# Nanobody mutations against a Streptomyces barstar domain

The target is a barstar (barnase inhibitor) domain-containing protein from Streptomyces.

Target sequence: MTGTTYVVRLDGREMGDTDAVFLQFYDRLKLPDYFGWNWNALFDCLRDLHWLPAEHYVLVIEAADEILPGDPAGQRLLFGTLVRAGRRWSRTRRSDGIDLSRLVIVMTCAAASVPDLRQHLRACWDAEGDG

Starting nanobody, numbered sequentially along the chain: QVQLQESGGGLVQAGGSLRLSCATSTHIRDFLRVAWFRQAPGKEREFVAVLSTRMNSADYANSVKNRFTISRDNAKNTVYLQMNSLKPEDTAVYYCAARSLSGGAYSEGSYDNWGQGTQVTVSS

The two are predicted to dock like this:
Amino acid sequence: MTGTTYVVRLDGREMGDTDAVFLQFYDRLKLPDYFGWNWNALFDCLRDLHWLPAEHYVLVIEAADEILPGDPAGQRLLFGTLVRAGRRWSRTRRSDGIDLSRLVIVMTCAAASVPDLRQHLRACWDAEGDG
Amino acid sequence: QVQLQESGGGLVQAGGSLRLSCATSTHIRDFLRVAWFRQAPGKEREFVAVLSTRMNSADYANSVKNRFTISRDNAKNTVYLQMNSLKPEDTAVYYCAARSLSGGAYSEGSYDNWGQGTQVTVSS
């Protein structure tokens, strides 16, 4: 079995509106035609990924501090969706201490934005509350 | 090659109504957005209304809110602009524009297909 890793890059500077966010995921993750163009549909796709066969997935979201400017509700929905998906993939890695998560989400931003982005992601993590 | 064709323009008295149609050569689902713009003589083209086709949501310029409605008929590959309570200030050439799903830039103002326009004249 090969250790195939699928790396995809999304650009937060191109995510100015909610439909543009969904378009980036649709295009870059080759979401299937049944994608419903809503947040629950995005979560369902992100926790599945069967159409992109790989052992590991790395989703890089660049300029994450520039996503959905002026839309804090949309930002919460996106980051919450990403947190839910990451938690879904990581649930099985407790048994032997080895990291078995097949999906890793990496966010980059300007250095000055790191504290605000970290606080936002922690708030989304606390709000989702799944163990 | 995607084609957009507007129709339904004409002369109408103030307070009247008119419905514009934008027929597309492909399914509405092949676009991210379909929008209406207008340009009055001597003025810049301005945004009127937009339909986010996959999210089924609409947005409007402040000057036309509550008077204009954007809608679609998927079976006819057509987007409509229903214009009610028309004012002389609404006199312009109205253009249909679309952003395809396969376009480059994902900015709010990016449209890669435009129609030829249809004249709407509102008499006082």

All structures and outcomes here are computed predictions, and none has been confirmed by experiment.

## M55T

Q: The binder's Met55, in CDR2, rests against Thr18, Asp19 and Phe22 on a target helix. What happens when threonine takes its place?

A: This design is expected to be a much weaker binder than the starting sequence, which is kept. No reliable binding arrangement emerges. Threonine is short, polar and branched, and probably cannot reach the surface that methionine's flexible, nonpolar chain covers.

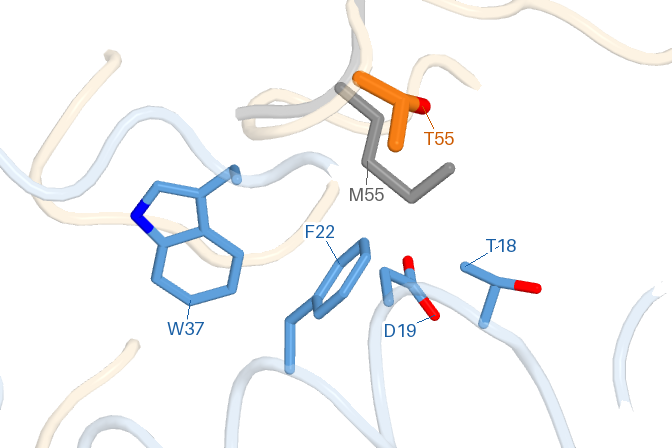
M55T laid onto the parent's pose near target Thr18, Asp19, Phe22 and Trp37, with the old side chain gray, the new one orange and target residues blue. Each close-up shows one of several predicted models, with close polar atoms joined by dashes; the discussion ignores those that don't recur across predictions.

## E108K

Q: Glu108, in the binder's CDR3, lies close to the target's Asp17, and both are negative. What does reversing the binder's charge do?

A: The result is a far better predicted binder, and it becomes the parent sequence, the one on which further mutations are made. Lys108 lies against target Gly16 and Pro69 and hydrogen-bonds to the Pro69 backbone. It shows no salt bridge to Asp17, so the gain likely comes from relieving repulsion and adding these loop contacts.

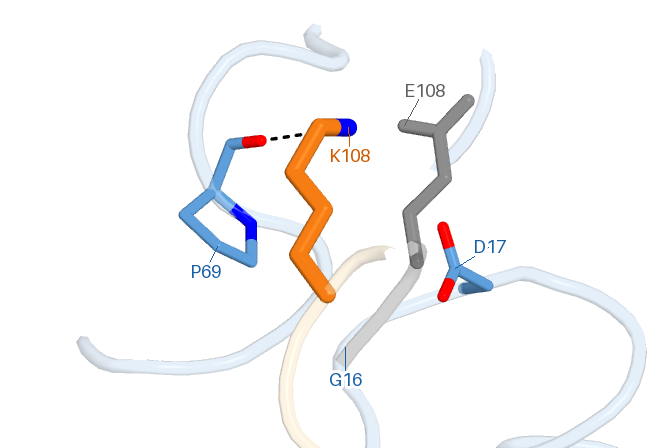
E108K with target Gly16, Asp17 and Pro69, the old binder laid onto the new pose.

## L32Y

Q: Leu32, in the binder's CDR1, sits against target Asp19, Ala20 and Leu23. How does tyrosine fare there?

A: The mutation is predicted to be severely damaging, so Leu32 stays. The binder has no dependable placement on the target. A rigid ring with a polar tip may fit this stretch of helix less well than leucine does.

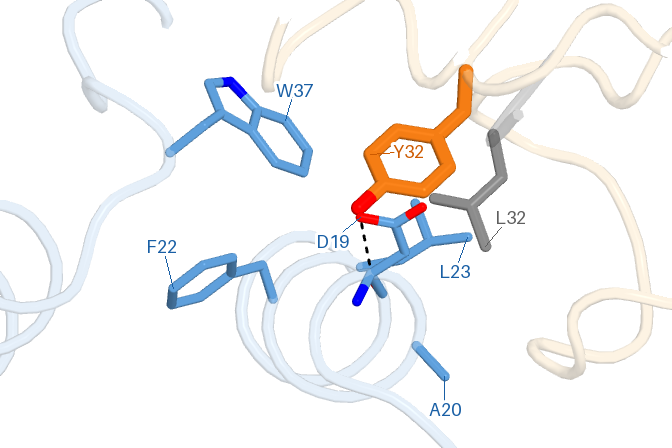
L32Y with target Asp19, Ala20, Phe22, Leu23 and Trp37.

## S52Y + R54F + A58E + K108Y

Q: In the binder's CDR2, Ser52 now only grazes target Asp19, Arg54 leans on Trp37, and Ala58 makes no lasting contact. Lys108 holds Gly16 and Pro69. What follows from three aromatic rings and a glutamate?

A: The design is a far poorer predicted binder, with no well-defined complex, and the parent sequence stands. Removing two positive charges and adding a negative one plausibly suits this acidic site badly, but no single mutation can be blamed.

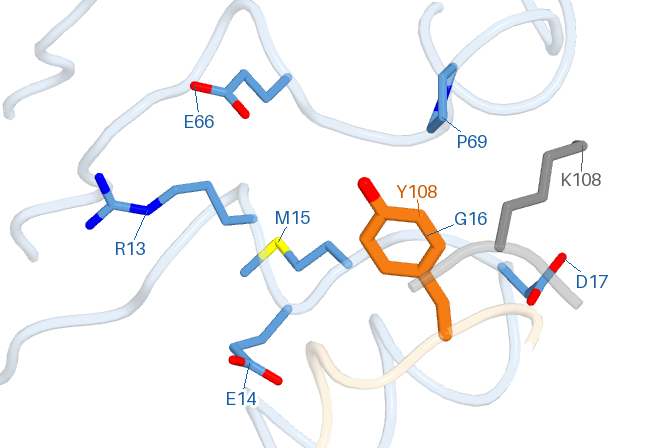
K108Y laid onto the parent's pose, with target Arg13 through Asp17, Glu66 and Pro69.

## S52V + G109E

Q: The binder's Ser52 brushes target Asp19, while Gly109 in CDR3 hydrogen-bonds through its backbone to Asp17. What do valine and glutamate do here?

A: Together they are predicted to be very harmful, and neither is kept. The binding geometry becomes uncertain. Glutamate could bring repulsion back beside Asp17 or restrict a backbone shape that glycine allows, and valine offers Asp19 no polar partner. Either mutation may be responsible.

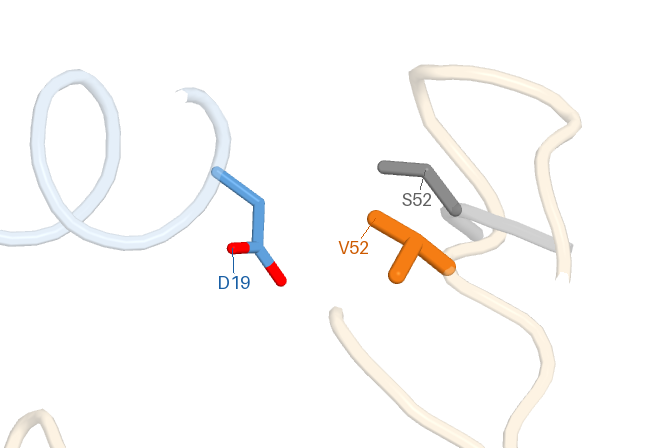
S52V beside target Asp19.

## L32G + R54K

Q: Binder Leu32 covers target Asp19, Ala20 and Leu23, and Arg54 meets Trp37. What if the first loses its side chain and the second becomes lysine?

A: A much weaker binder is expected, so the parent sequence is retained. Gly32 only skims Asp19 and Leu23, while Lys54 still reaches Trp37. The binder shifts: its Leu101 leaves target Leu23 for Tyr26 and Trp37, its Tyr106 picks up Asp27, and its Lys108 loses Gly16. The missing leucine is the likelier cause, although the mutations are not separated.

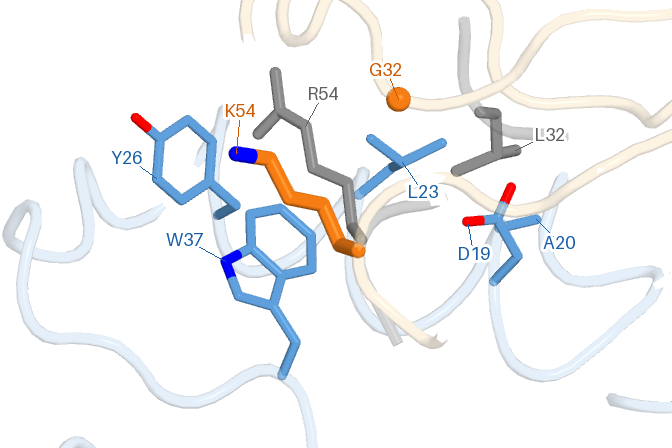
L32G + R54K with target Asp19, Ala20, Leu23, Tyr26 and Trp37.

## R33Y + R54Y + L101Y + K108R

Q: The binder's Arg33, in CDR1, forms salt bridges with target Asp17 and Asp19. Arg54 touches Trp37, Leu101 in CDR3 touches Leu23, and Lys108 touches Gly16 and Pro69. How do three tyrosines and an arginine compare?

A: This combination is predicted to be highly damaging and is dropped. It yields no trustworthy arrangement. Tyrosine cannot make salt bridges, so losing Arg33 is a reasonable suspect, though the other mutations may contribute.

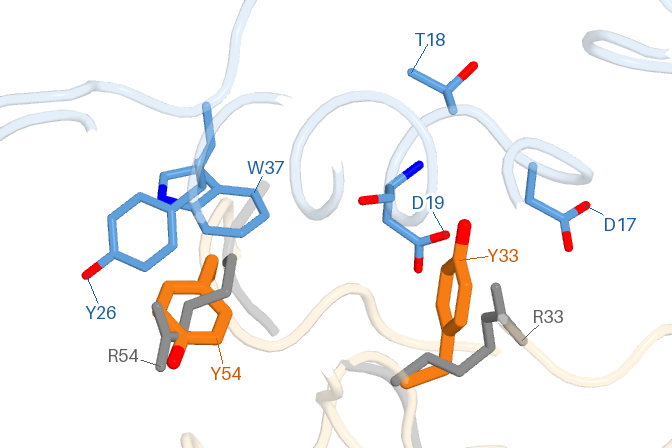
R33Y + R54Y laid onto the parent's pose, with target Asp17, Thr18, Asp19, Tyr26 and Trp37.

## Y106M

Q: Tyr106, in the binder's CDR3, lies against target Glu14, Ala20 and Leu23, with backbone hydrogen bonding to Glu14 and Gly16. What is the effect of methionine?

A: The design is expected to be a far weaker binder, and Tyr106 remains. No convincing complex is found. Methionine has the same backbone groups, which suggests that the ring matters, perhaps by filling the space against the helix and steadying the loop.

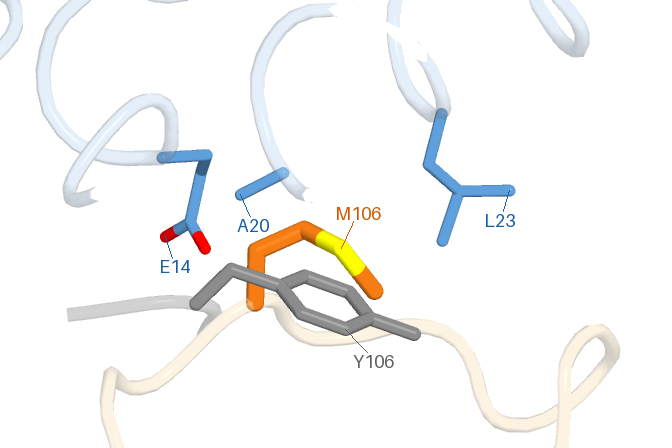
Y106M with target Glu14, Ala20 and Leu23.

## T53V + A105S

Q: Binder Thr53, in CDR2, has no persistent target contact, and Ala105, in CDR3, lightly touches Glu14. What comes of removing a hydroxyl from one and adding one to the other?

A: The pair is predicted to be helpful, and both mutations enter the parent sequence. Ser105 hydrogen-bonds to target Glu14, while Val53 stays out of contact. A small donor beside a carboxylate is the natural explanation, though an indirect effect of valine cannot be excluded.

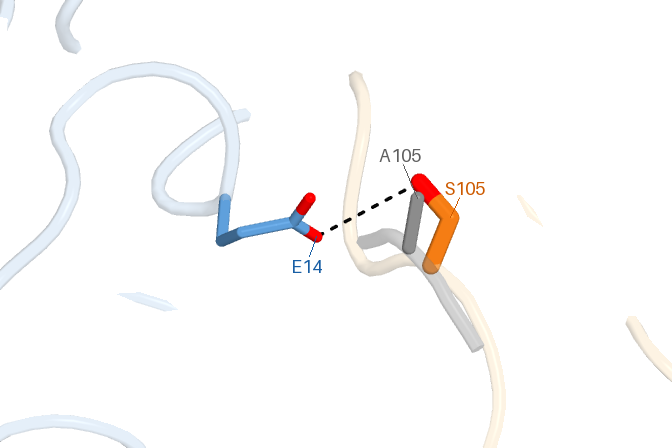
A105S beside target Glu14.

## Y106D

Q: The binder's Tyr106 still spans target Glu14, Ala20 and Leu23, its backbone bonded to Glu14 and Gly16. What does aspartate do in this position?

A: It gives a poorer predicted binder and is not adopted. Asp106 forms a salt bridge with target Arg28 as the binder repositions. Binder Ser105 now hydrogen-bonds to Gln24 and Leu32 gains Trp37, but Leu32 loses Ala20, Arg33 fits less closely against Asp17, and Leu101 loses Leu23. The new ion pair apparently cannot repay the loss of the ring, although the predicted cost is smaller than with methionine.

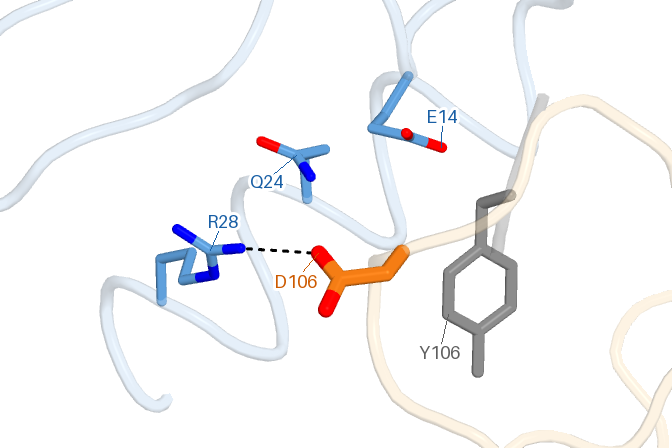
Y106D with target Glu14, Gln24 and Arg28, the old binder laid onto the new pose.

## F31I + S52K + S57T + A58T

Q: In the current parent sequence, Ser52 hydrogen-bonds to target Asp19. Binder Phe31 in CDR1, and Ser57 and Ala58 in CDR2, make no regular contact. How does this set of mutations fare?

A: The design is expected to be a stronger binder, and all four mutations are carried forward. Lys52 lies against Asp19 without a defined salt bridge, the other three remain out of contact, and binder Leu32 loses Ala20. Extra positive charge near the aspartates may help, but the contacts neither fully explain the gain nor single out a mutation.

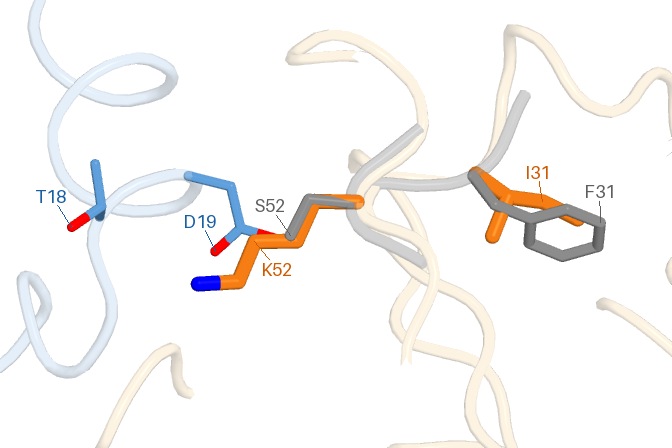
S52K + F31I with target Thr18 and Asp19.

## S105T + S110N

Q: Binder Ser105 hydrogen-bonds to target Glu14, and Ser110, also in CDR3, just reaches Asp17. What happens with slightly larger polar residues?

A: These mutations are predicted to be harmful, leaving the parent sequence unchanged. Thr105 has no consistent target contact, and Asn110 touches Asp17 only lightly. Binder Tyr106 loses Ala20 and its backbone bond to Glu14, and Lys108 loses Gly16, while Leu32 and Leu101 gain Trp37. Threonine's extra methyl may unsettle the loop, though Asn110 could share the blame.

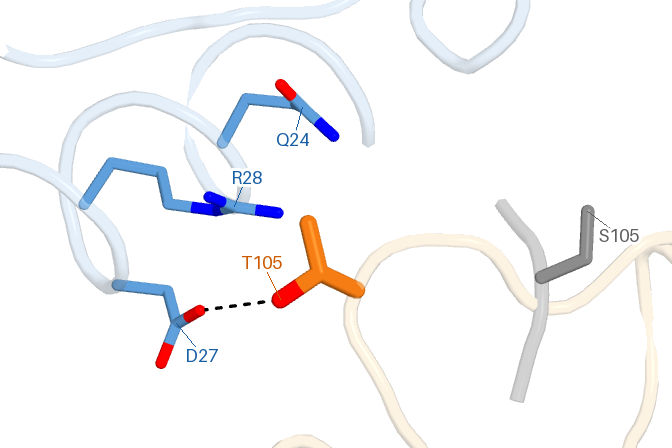
S105T with target Gln24, Asp27 and Arg28, the old binder laid onto the new pose.

## L101H + G104I + S105N + Y106H

Q: Along the binder's CDR3, Leu101 meets target Leu23, Gly104 grazes Glu14, and Ser105 hydrogen-bonds to Glu14. Tyr106 contacts Glu14, Gly16, Ala20 and Leu23. What does replacing all four do?

A: The outcome is a poorer predicted binder, which is set aside. His101 touches Leu23 and Trp37, while Ile104 and Asn105 only brush Glu14. His106 keeps the backbone bonds and the contacts with Glu14 and Leu23, but misses Ala20. Elsewhere in the binder, Arg99 gains salt bridges to Asp17 and Asp19, Leu32 gains Trp37, and Lys52 leaves Asp19. The lost serine bond and smaller ring may outweigh these additions.

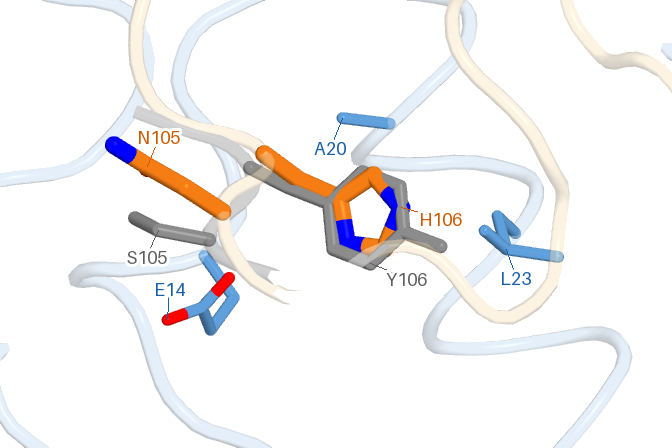
Y106H + S105N with target Glu14, Ala20 and Leu23.

## R33K + R54S + G104A + S107R

Q: Binder Arg33 bridges target Asp17 and Asp19, and Arg54 rests on Trp37. In CDR3, Gly104 skims Glu14, and Ser107 skims Arg13, Glu14, Gly16 and Asp17. What results from these mutations, which preserve net charge?

A: The design is expected to be a much weaker binder and is discarded. Its position on the target is unresolved. Lysine may not span both aspartates as arginine does, Ser54 probably falls short of Trp37, and Arg107 may crowd the target loop. Whichever matters most, net charge alone seems insufficient.

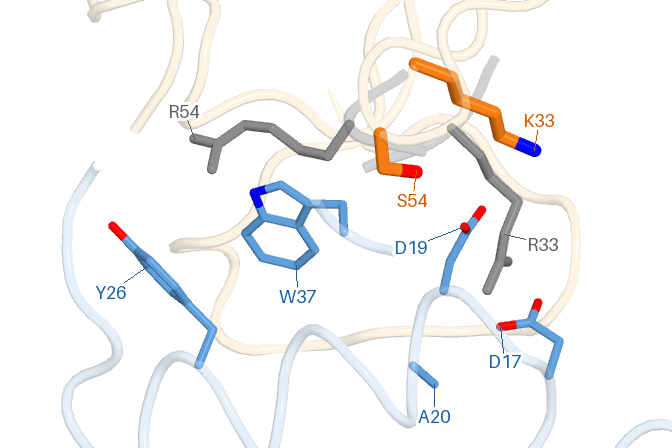
R33K + R54S with target Asp17, Asp19, Ala20, Tyr26 and Trp37.

## L32W

Q: The binder's Leu32 now contacts target Asp19 and Leu23. How does tryptophan compare?

A: The mutation is predicted to be damaging, though less so than tyrosine, and leucine is kept. Trp32 hydrogen-bonds to the side chain and backbone of Asp19 and lies against Asp19, Ala20, Leu23 and Trp37. Binder Lys52 gains a salt bridge to Asp17, Leu101 trades Leu23 for Trp37, and Tyr106 gains Gln24. However, Arg33 sits less snugly against Asp17, and Ser105 loses its bond to Glu14. The large ring seems to win its contacts at its neighbors' expense.

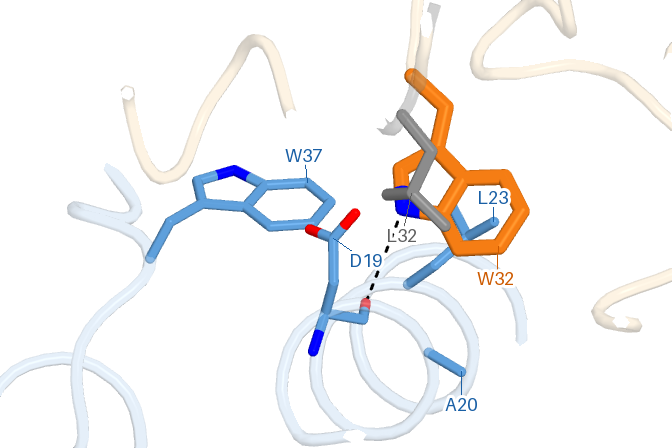
L32W with target Asp19, Ala20, Leu23 and Trp37.

## What the target wants from a binder

The best design carries F31I + S52K + T53V + S57T + A58T + A105S + E108K. It is a far better predicted binder than the starting nanobody, and its interface is modelled with confidence.

Final sequence: QVQLQESGGGLVQAGGSLRLSCATSTHIRDILRVAWFRQAPGKEREFVAVLKVRMNTTDYANSVKNRFTISRDNAKNTVYLQMNSLKPEDTAVYYCAARSLSGGSYSKGSYDNWGQGTQVTVSS

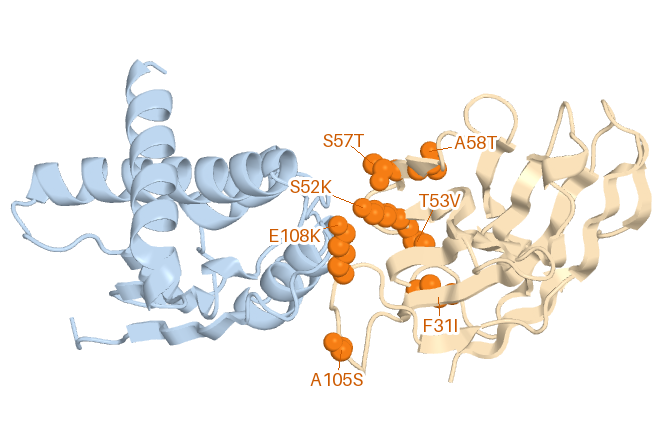
The final complex, with the target pale blue, the binder pale orange and side chains that differ from the start as orange spheres.

The predictions favor positive side chains around the target's Asp17 and Asp19. Binder Arg33 bridges both, Lys52 lies against Asp19, and Lys108 reaches Gly16 and Pro69 in place of a glutamate that likely repelled Asp17. The evidence is clearest at position 108, since positions 33 and 52 change only alongside others.

Against the target helix, they favor well-fitted, largely nonpolar side chains: Met55 on Thr18, Asp19, Phe22 and nearby Trp37, Leu32 and Leu101 on Leu23, and the Tyr106 ring on Ala20 and Leu23. Arg54 adds a long side chain against Trp37. Along the target loop, the favored CDR3 has a small donor, Ser105, for Glu14, with backbone hydrogen bonds from Tyr106 to Glu14 and Gly16 and from Gly109 to Asp17.

The predictions argue against acidic residues near Asp17, threonine at position 55, aromatic rings at 32, and giving up the tyrosine at 106. They also discourage adding hydrogen bonds or salt bridges that displace the contacts already holding the binder in place.